# Mutating a minibinder against an Actinomycetota nucleotidyl transferase domain

The target is a polymerase nucleotidyl transferase domain-containing protein from Actinomycetota.

Target sequence: MATAAEASLTEDERRVVGRLVELMQERFGGRLRSVWLYGSRARSERPGPESDIDLLTIADPDEGTDDGLTAILLVDQAAQELGVERPLVSIKAYDPGWLESRRQIDSFFIRDVDRDKVVLYGEP

Starting binder sequence: NPIIYILMRIIYYLYRERQREEFAYDDYYYRRRRYDEAEYEEYREREREYNRLIDPLVSILYELLQ

Co-folded model of the target and the binder:
């Protein structure tokens, strides 16, 4: 919570993100490697209009699952459980192999994430 | 439920298009070996446009699955 509290999130947004991470741990179990906050919210910048909360999830692959859709539906569940307005959230979900391949080509996206990220769960 | 199926296909389509935007800058950067912050932000903004379409559709899907 200390790192999430340093991000550009309102109190309700912090509550939703915190609950979301708990739900991801429950749903993905041991497959879940990391959840990172990145982008302008992680940089503690003043958010622009319609700024979303950017999350990158790394999970071991599980054939026949759509980890991105699973995770984004948990945003709705978290907001409903807490009785707060659903925030705009962008979730990308990829496996460790994808992450390794993007780092090997010096992906600008991954460098940008690594520079600013707030680790909400798991490995940096 | 055919409505759930159609909605999921629309959401999958939008996710795929968003993914194309996120990879497009890395391919551009990799080929050119140059960073342009304004151009990167244009790609990021296009991703956000897709996210603004996706989130309401996900909320509808969530309600239908209850």
């Amino acid at each position: 919570m200390a790192t999430a509290a340093e991000a550009s999130l309102t109190e309700d947004e912090r509550r939703v993100v915190g609950r979301l991470v708990e739900l991801m741990q429950e749903r993905f179990g041991g497959r879940l490697r990391s959840v990172w906050l990145y982008g302008s919210r992680a940089r503690s910048e003043r958010p622009g209009p319609e700024s979303d909360i950017d999350l990158l999830t790394i999970a071991d692959p599980d054939e026949g699952t759509d980890d991105g859709l699973t995770a984004i539906l948990l945003v709705d569940q978290a907001a409903q459980e807490l009785g707060v307005e659903r925030p705009l959230v962008s979730i990308k979900a990829y496996d460790p192999g994808w992450l390794e391949s993007r780092r090997q080509i010096d992906s600008f996206f991954i460098r940008d994430v690594d520079r600013d990220k707030v680790v909400l769960y798991g490995e940096p | 439920n055919p409505i759930i199926y159609i909605l999921m296909r629309i959401i999958y389509y939008l996710y795929r298009e968003r993914q194309r935007e996120e990879f497009a800058y890395d391919d551009y950067y990799y080929r050119r070996r140059r960073y342009d912050e304004a151009e990167y932000e244009e790609y990021r903004e296009r991703e956000r446009e897709y996210n603004r379409l996706i989130d309401p559709l996900v909320s509808i899907l969530y309600e239908l699955l209850q």

All structures and binding effects here are computed rather than measured, and they may be mistaken.

Design 1. The thing to know about E22→Q/L65→V is that it is predicted to bind far more weakly than the baseline, the best design so far. Binder E22, in helix 1, forms a salt bridge with target K92 and a hydrogen bond with target Y94. Neutral glutamine gives up both and rests against target F109. Binder L65 only grazes the target, so the lost polar contacts are the likelier cause.

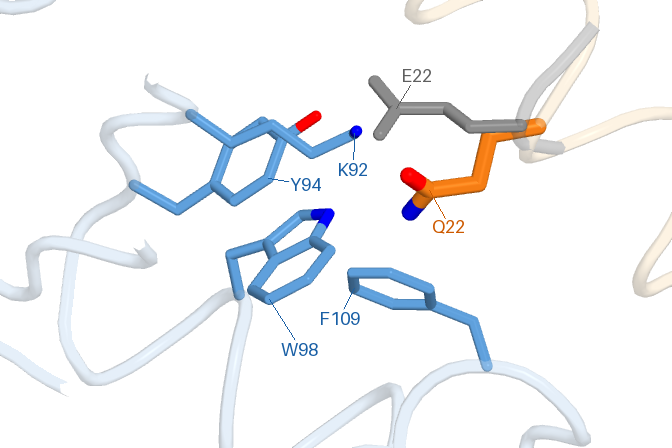
E22→Q near target K92, Y94 and F109, with the old side chain gray, the new one orange and target residues blue. Throughout, dashed lines are the polar contacts of just the one model drawn; the text goes by what most predictions agree on, which may be fewer bonds.

Design 2. Consider N51→H/D55→E, which severely hurts predicted binding. In helix 2 of the baseline, N51 hydrogen-bonds to target D52 and S90, while D55 pairs with target R86 and bonds to the backbone of target V89. Both replacements are larger and may not fit these short-range contacts, but the variant has no reliable modelled pose in which to check.

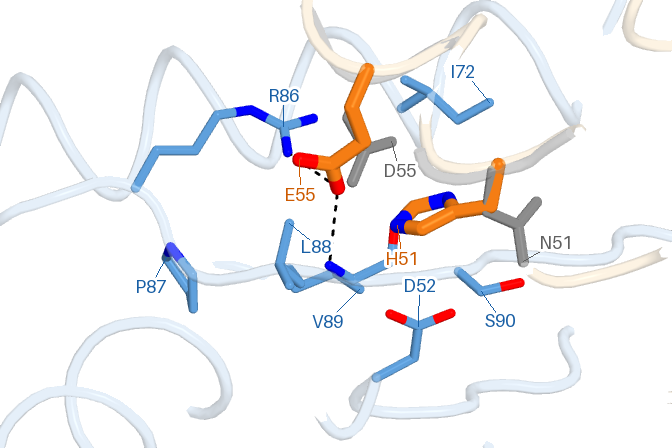
D55→E and N51→H near target D52, R86, V89 and S90.

Design 3. Swapping in F23→I/Y25→L/Y35→M is expected to leave a much weaker binder. Three aromatic rings go at once. Position 23 loses its packing on target W98 and position 25 loses target F108, although methionine in the binder's loop still reaches F108. Binder D55 also loses its backbone bond to target V89, so the cost cannot be assigned to one ring.

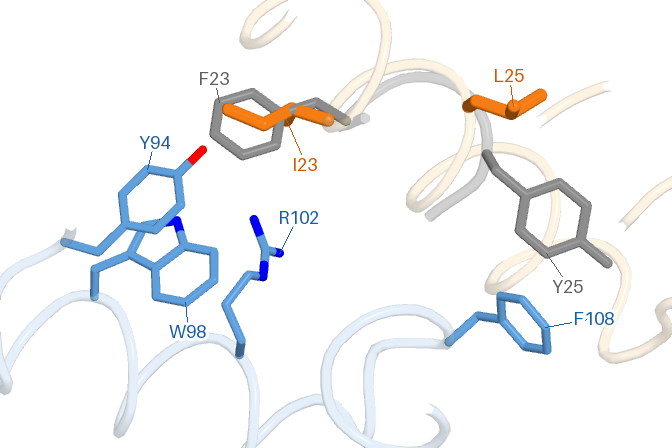
F23→I and Y25→L near target W98, R102 and F108.

Design 4. What E22→L/D55→E does to predicted binding is weaken it. Leucine packs on target K92 and F109 but cannot form the polar bonds of binder E22. The longer acid at position 55 keeps its links to target R86 and V89, yet brings its negative charge near target D52. Either the lost bonds or the new repulsion could contribute.

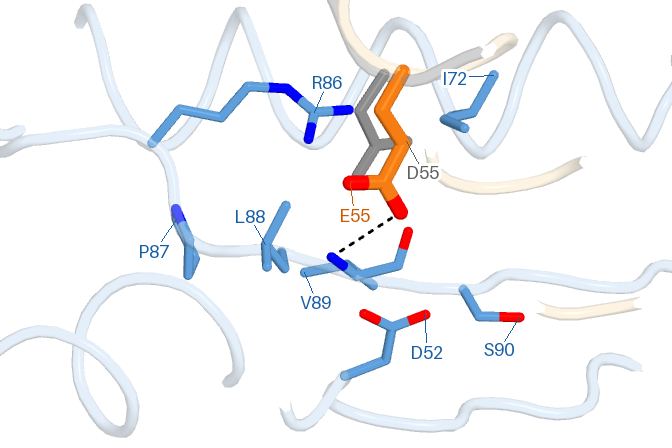
D55→E near target D52, R86, L88 and V89.

Design 5. Between D26→S and the baseline, the predicted advantage goes to the baseline. Binder D26, in helix 1, forms a salt bridge with target R102 and hydrogen bonds with target S107 and the backbone of F108 and F109. Serine, shorter and uncharged, holds none of these, and binder E22 also loses target K92. The loss of this network plausibly explains the decline.

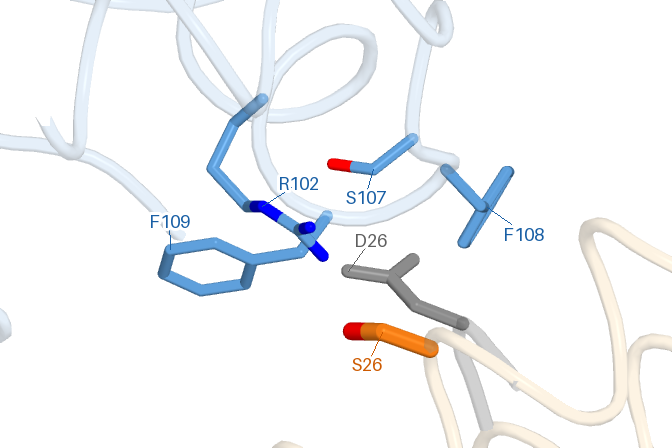
D26→S near target R102, S107, F108 and F109.

Design 6. Y30→V/Y62→E raises a flag for a large predicted loss of affinity. Valine still packs on target I105, as the tyrosine does. The greater change is in helix 2, where binder Y62 lies across target L73, D76, Q77 and Q80. Glutamate keeps only D76, probably a poor trade of a broad ring for a charge beside a like charge.

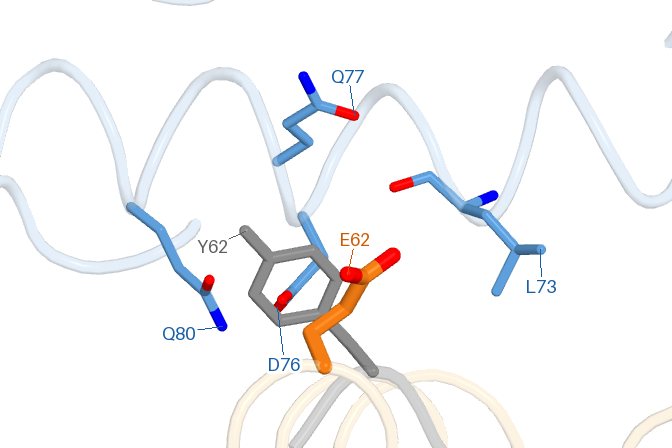
Y62→E near target L73, D76, Q77 and Q80.

Design 7. The main point about F23→T/D55→Y is that it greatly weakens the modelled interaction. Threonine replaces packing on target W98 with a hydrogen bond. Tyrosine at position 55 bonds to target D52 and the backbone of V89 and S90, but abandons R86. The new hydrogen bonds evidently do not offset the losses, which also include binder Y25's contact with target F108.

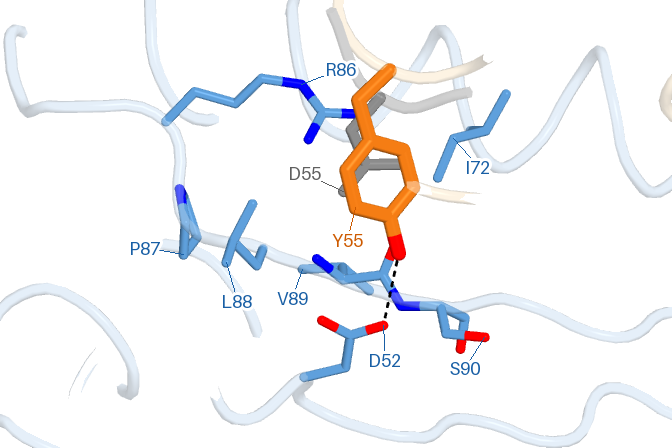
D55→Y near target D52, R86, V89 and S90.

Design 8. Take D26→W/S59→I, which badly hurts predicted binding. Both mutations put a larger hydrophobic group in a polar site: binder D26 bonds to the target loop around S107, and binder S59 to target D76 and R86. Crowding and unsatisfied polar partners are reasonable guesses, though the variant's placement is too uncertain to show either.

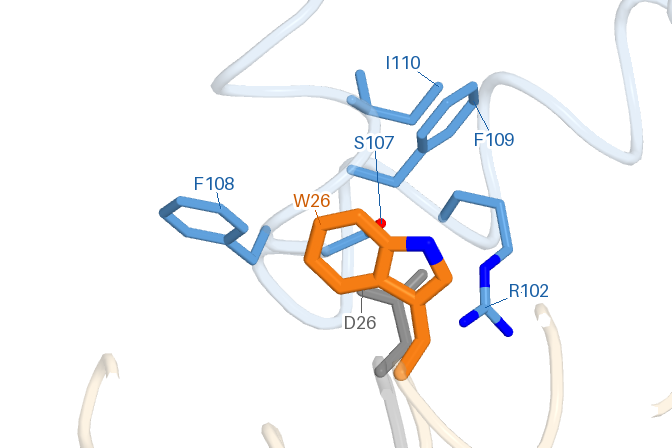
D26→W overlaid on the baseline's pose, near target R102, S107, F108 and F109.

Design 9. Introducing E22→V/Y30→F leaves a weaker predicted binder. Phenylalanine preserves the packing on target I105, whereas valine exchanges the bonds to target K92 and Y94 for contact with F109. Glutamine, leucine and valine at binder position 22 have each accompanied a decline, suggesting that the acid matters, although none is tested alone.

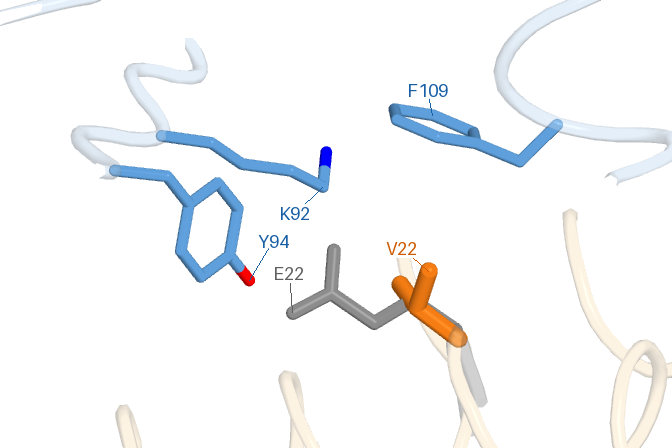
E22→V near target K92, Y94 and F109.

Design 10. The computed effect of Y40→F/R52→E is to weaken binding sharply. Without its hydroxyl, binder residue 40 cannot hydrogen-bond to target D112, and it also slips off target F108. Binder R52 makes only slight contact with target E50, but reversing its charge puts two acids side by side. Both changes could be costly.

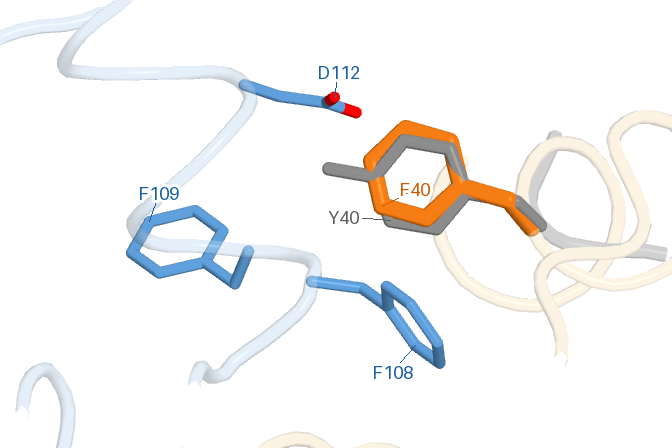
Y40→F near target F108, F109 and D112.

Design 11. Between F23→N and the baseline, the predicted advantage goes to the variant. Binder F23 packs on target W98, while asparagine gives that up and just brushes target R102. Elsewhere, binder R18 and L65 gain packing on target K92 and L73, respectively, and binder Q19 loses its bond to target Y94. These contacts do not clearly explain the gain, though a small polar group may suit the surroundings of R102. This design becomes the baseline.

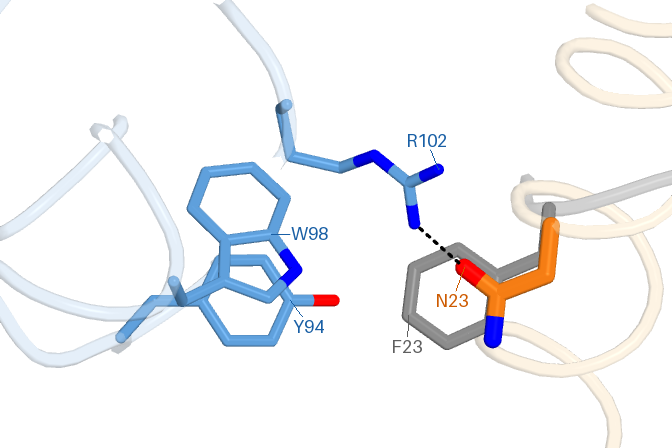
F23→N near target Y94, W98 and R102.

Design 12. Y35→L/E47→H/Q66→R carries a flag for a steep drop in predicted affinity. The mutations remove a ring that packs on target F108, an acid that pairs with target K92, and a terminal glutamine that scarcely meets target Q80. The first two look more consequential, but no dependable pose emerges to confirm that.

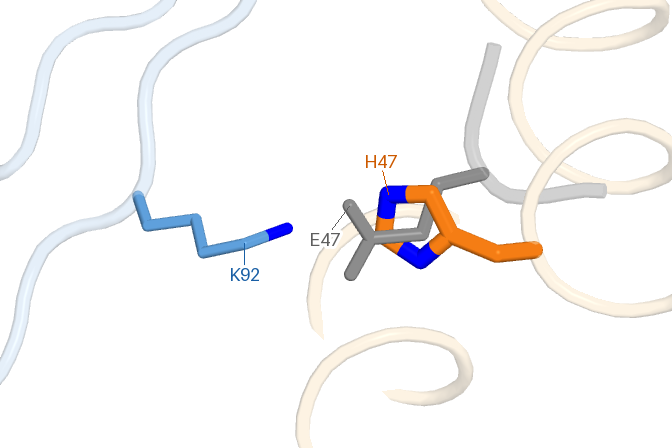
E47→H near target K92.

Design 13. The thing to note about I11→S/R18→Q/S59→N is that it greatly weakens the predicted interaction. In the baseline, binder I11 sits at the edge of target L69, binder R18 bonds to the backbone of target I91, and binder S59 bonds to target D76 and R86. Glutamine removes a positive charge near target K92 but has less reach. With no trustworthy pose, the cause remains open.

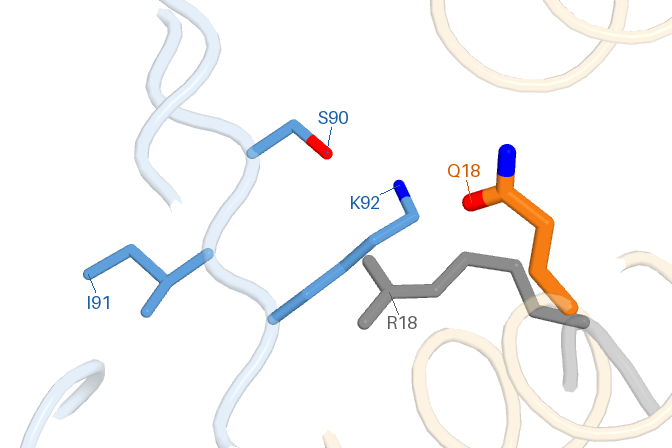
R18→Q near target S90, I91 and K92.

Design 14. Now consider D26→Q, which hurts predicted binding severely. Glutamine keeps the hydrogen bond to target S107 and packs on target R102, but loses the salt bridge and the bonds to the backbone of target F108 and F109. As with serine, a neutral polar group seems a poor substitute for aspartate in this setting.

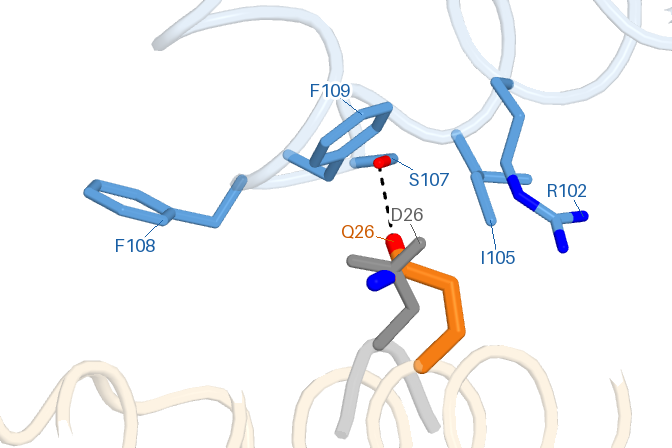
D26→Q near target R102, S107, F108 and F109.

Design 15. Swapping in D26→E/Y62→F yields a stronger predicted binder. Phenylalanine covers the same target residues as tyrosine, L73, D76, Q77 and Q80, so the hydroxyl's bond to Q80 appears dispensable. Glutamate keeps the negative charge, but of aspartate's contacts only the bond to target S107 survives. Binder Q19 regains target Y94. The contacts offer no clear reason for the gain, and neither mutation can be credited alone. Both enter the baseline.

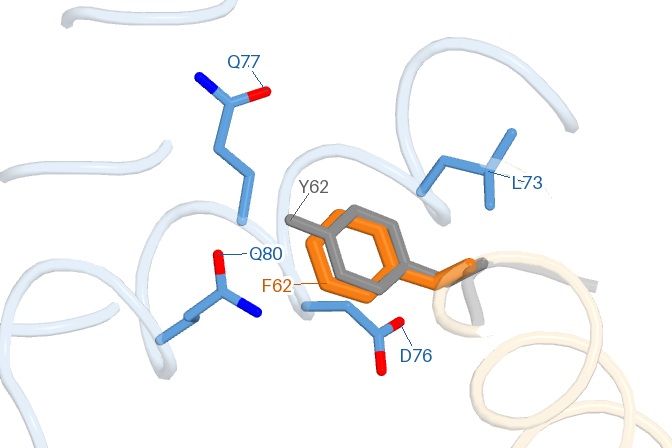
Y62→F near target L73, D76, Q77 and Q80.

Design 16. What M8→P/R44→E/V58→I does to modelled binding is weaken it greatly. Proline tends to disrupt a helix, and at position 8 it loses a light touch on target L69. Reversing the charge of binder R44 removes its salt bridge with target D54. Isoleucine keeps target I72 but loses L73. The binder shifts on the target, and its R18 lets go of the target I91 backbone, so the damage extends beyond the mutated sites.

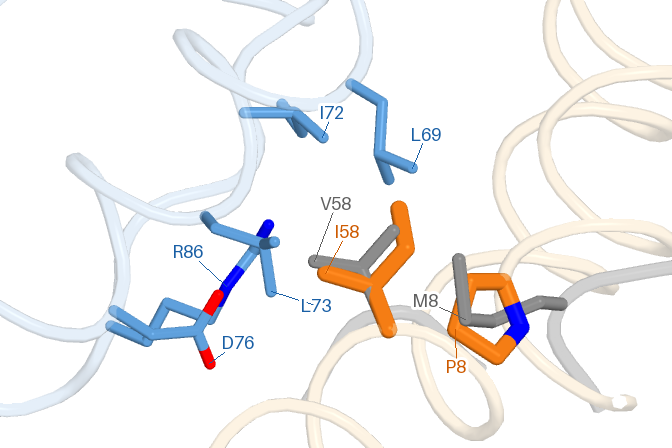
V58→I and M8→P near target L69, I72 and L73.

Design 17. Between Y12→R/D55→N/V58→A and the baseline, the predicted advantage lies with the variant. Arginine turns a marginal contact with target D66 into a salt bridge. Asparagine trades the salt bridge with target R86 for a hydrogen bond, while keeping target L88 and the V89 backbone. Alanine retains target I72 but not L73. Binder M8 and I11 now pack on target L69, and binder Y15 on target G68, although binder Y40 loses target D112. The smaller residue at 58 may let helix 1 settle closer, but the mutations are not separated. All three are carried forward.

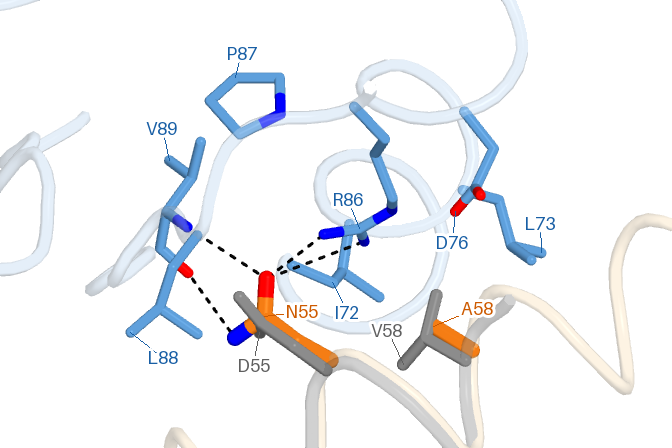
D55→N and V58→A near target I72, L73, R86 and V89.

Design 18. N55→W is flagged for a large loss of predicted affinity. Tryptophan keeps the backbone bond to target V89, but loses the hydrogen bond to target R86 and the packing on L88. Farther away, binder E22 loses contacts it has acquired with target W98 and R102. Together with the glutamate and tyrosine variants, this suggests that the site suits a compact polar side chain.

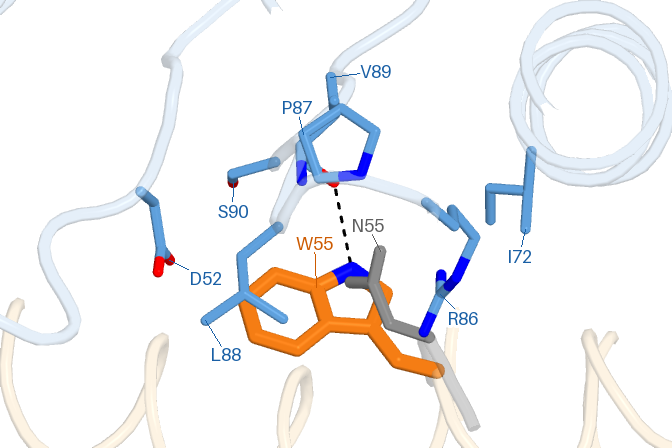
N55→W near target R86, L88, V89 and S90.

Design 19. The point to know about R12→L/E26→A is that it leaves the predicted interaction about the same. Leucine exchanges the salt bridge with target D66 for added packing on L69. Alanine still touches target R102 but loses the bond to S107, and binder E22 loses target K92 and Y94. The new packing may offset these losses, or the polar contacts may matter less in this baseline. Neither mutation is kept.

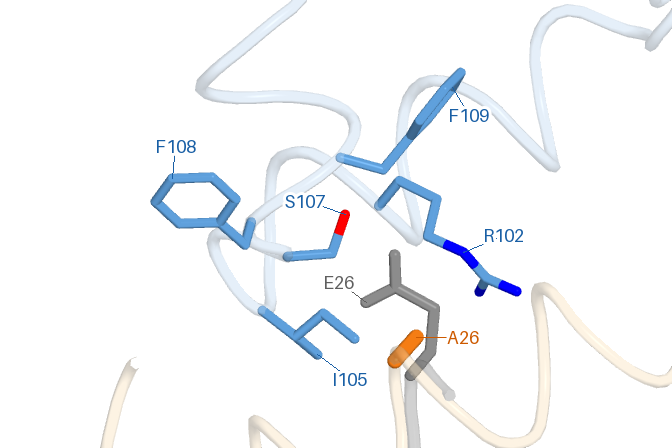
E26→A near target R102, S107 and F108.

The best overall is design 17, which differs from the start by Y12→R/F23→N/D26→E/D55→N/V58→A/Y62→F. It is predicted to bind far better than the starting design, with a confidently modelled interface.

Final binder sequence: NPIIYILMRIIRYLYRERQREENAYEDYYYRRRRYDEAEYEEYREREREYNRLINPLASILFELLQ

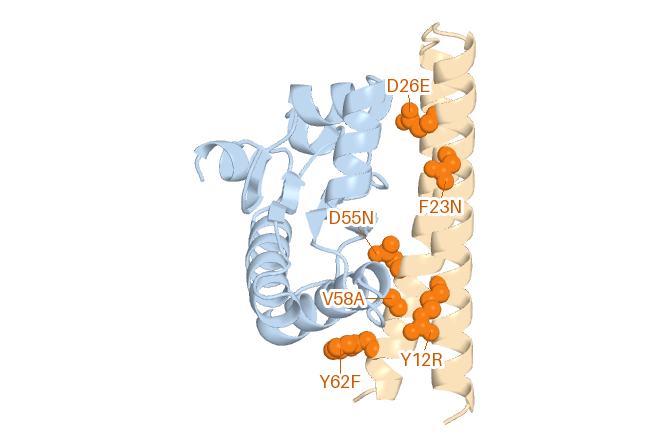
The final complex, with the target pale blue, the binder pale orange and the side chains that differ from the start as orange spheres.

Against this target, the predictions favor polar contacts in the middle of both helices, flanked by packing. In helix 1, they favor an acid at binder position 22, which in the final model reaches target K92, Y94, W98 and R102, and asparagine at 23, which there bonds to target R102. At 26, an acid fares well and serine or glutamine poorly, though alanine is tolerated alongside R12→L. Position 12 appears to accept either arginine for target D66 or leucine for target L69, where binder M8 and I11 also pack. Binder R18 holds the target I91 backbone, and binder Y29, Y35 and Y40 cover target F108.

In helix 2, the predictions favor keeping R44 opposite target D54 and E47 opposite target K92. Compact polar residues at 51, 55 and 59 suit target S90, V89, R86 and D76. Alanine suffices at 58, and an aromatic ring at 62 lies well against the target helix around Q77.

The predictions disfavor bulk at binder position 55, neutral replacements at 22, proline in helix 1, and acids facing target E50, D52, D54 or D76. Most of these lessons come from combined mutations; the firmest are the single changes at binder positions 23, 26 and 55.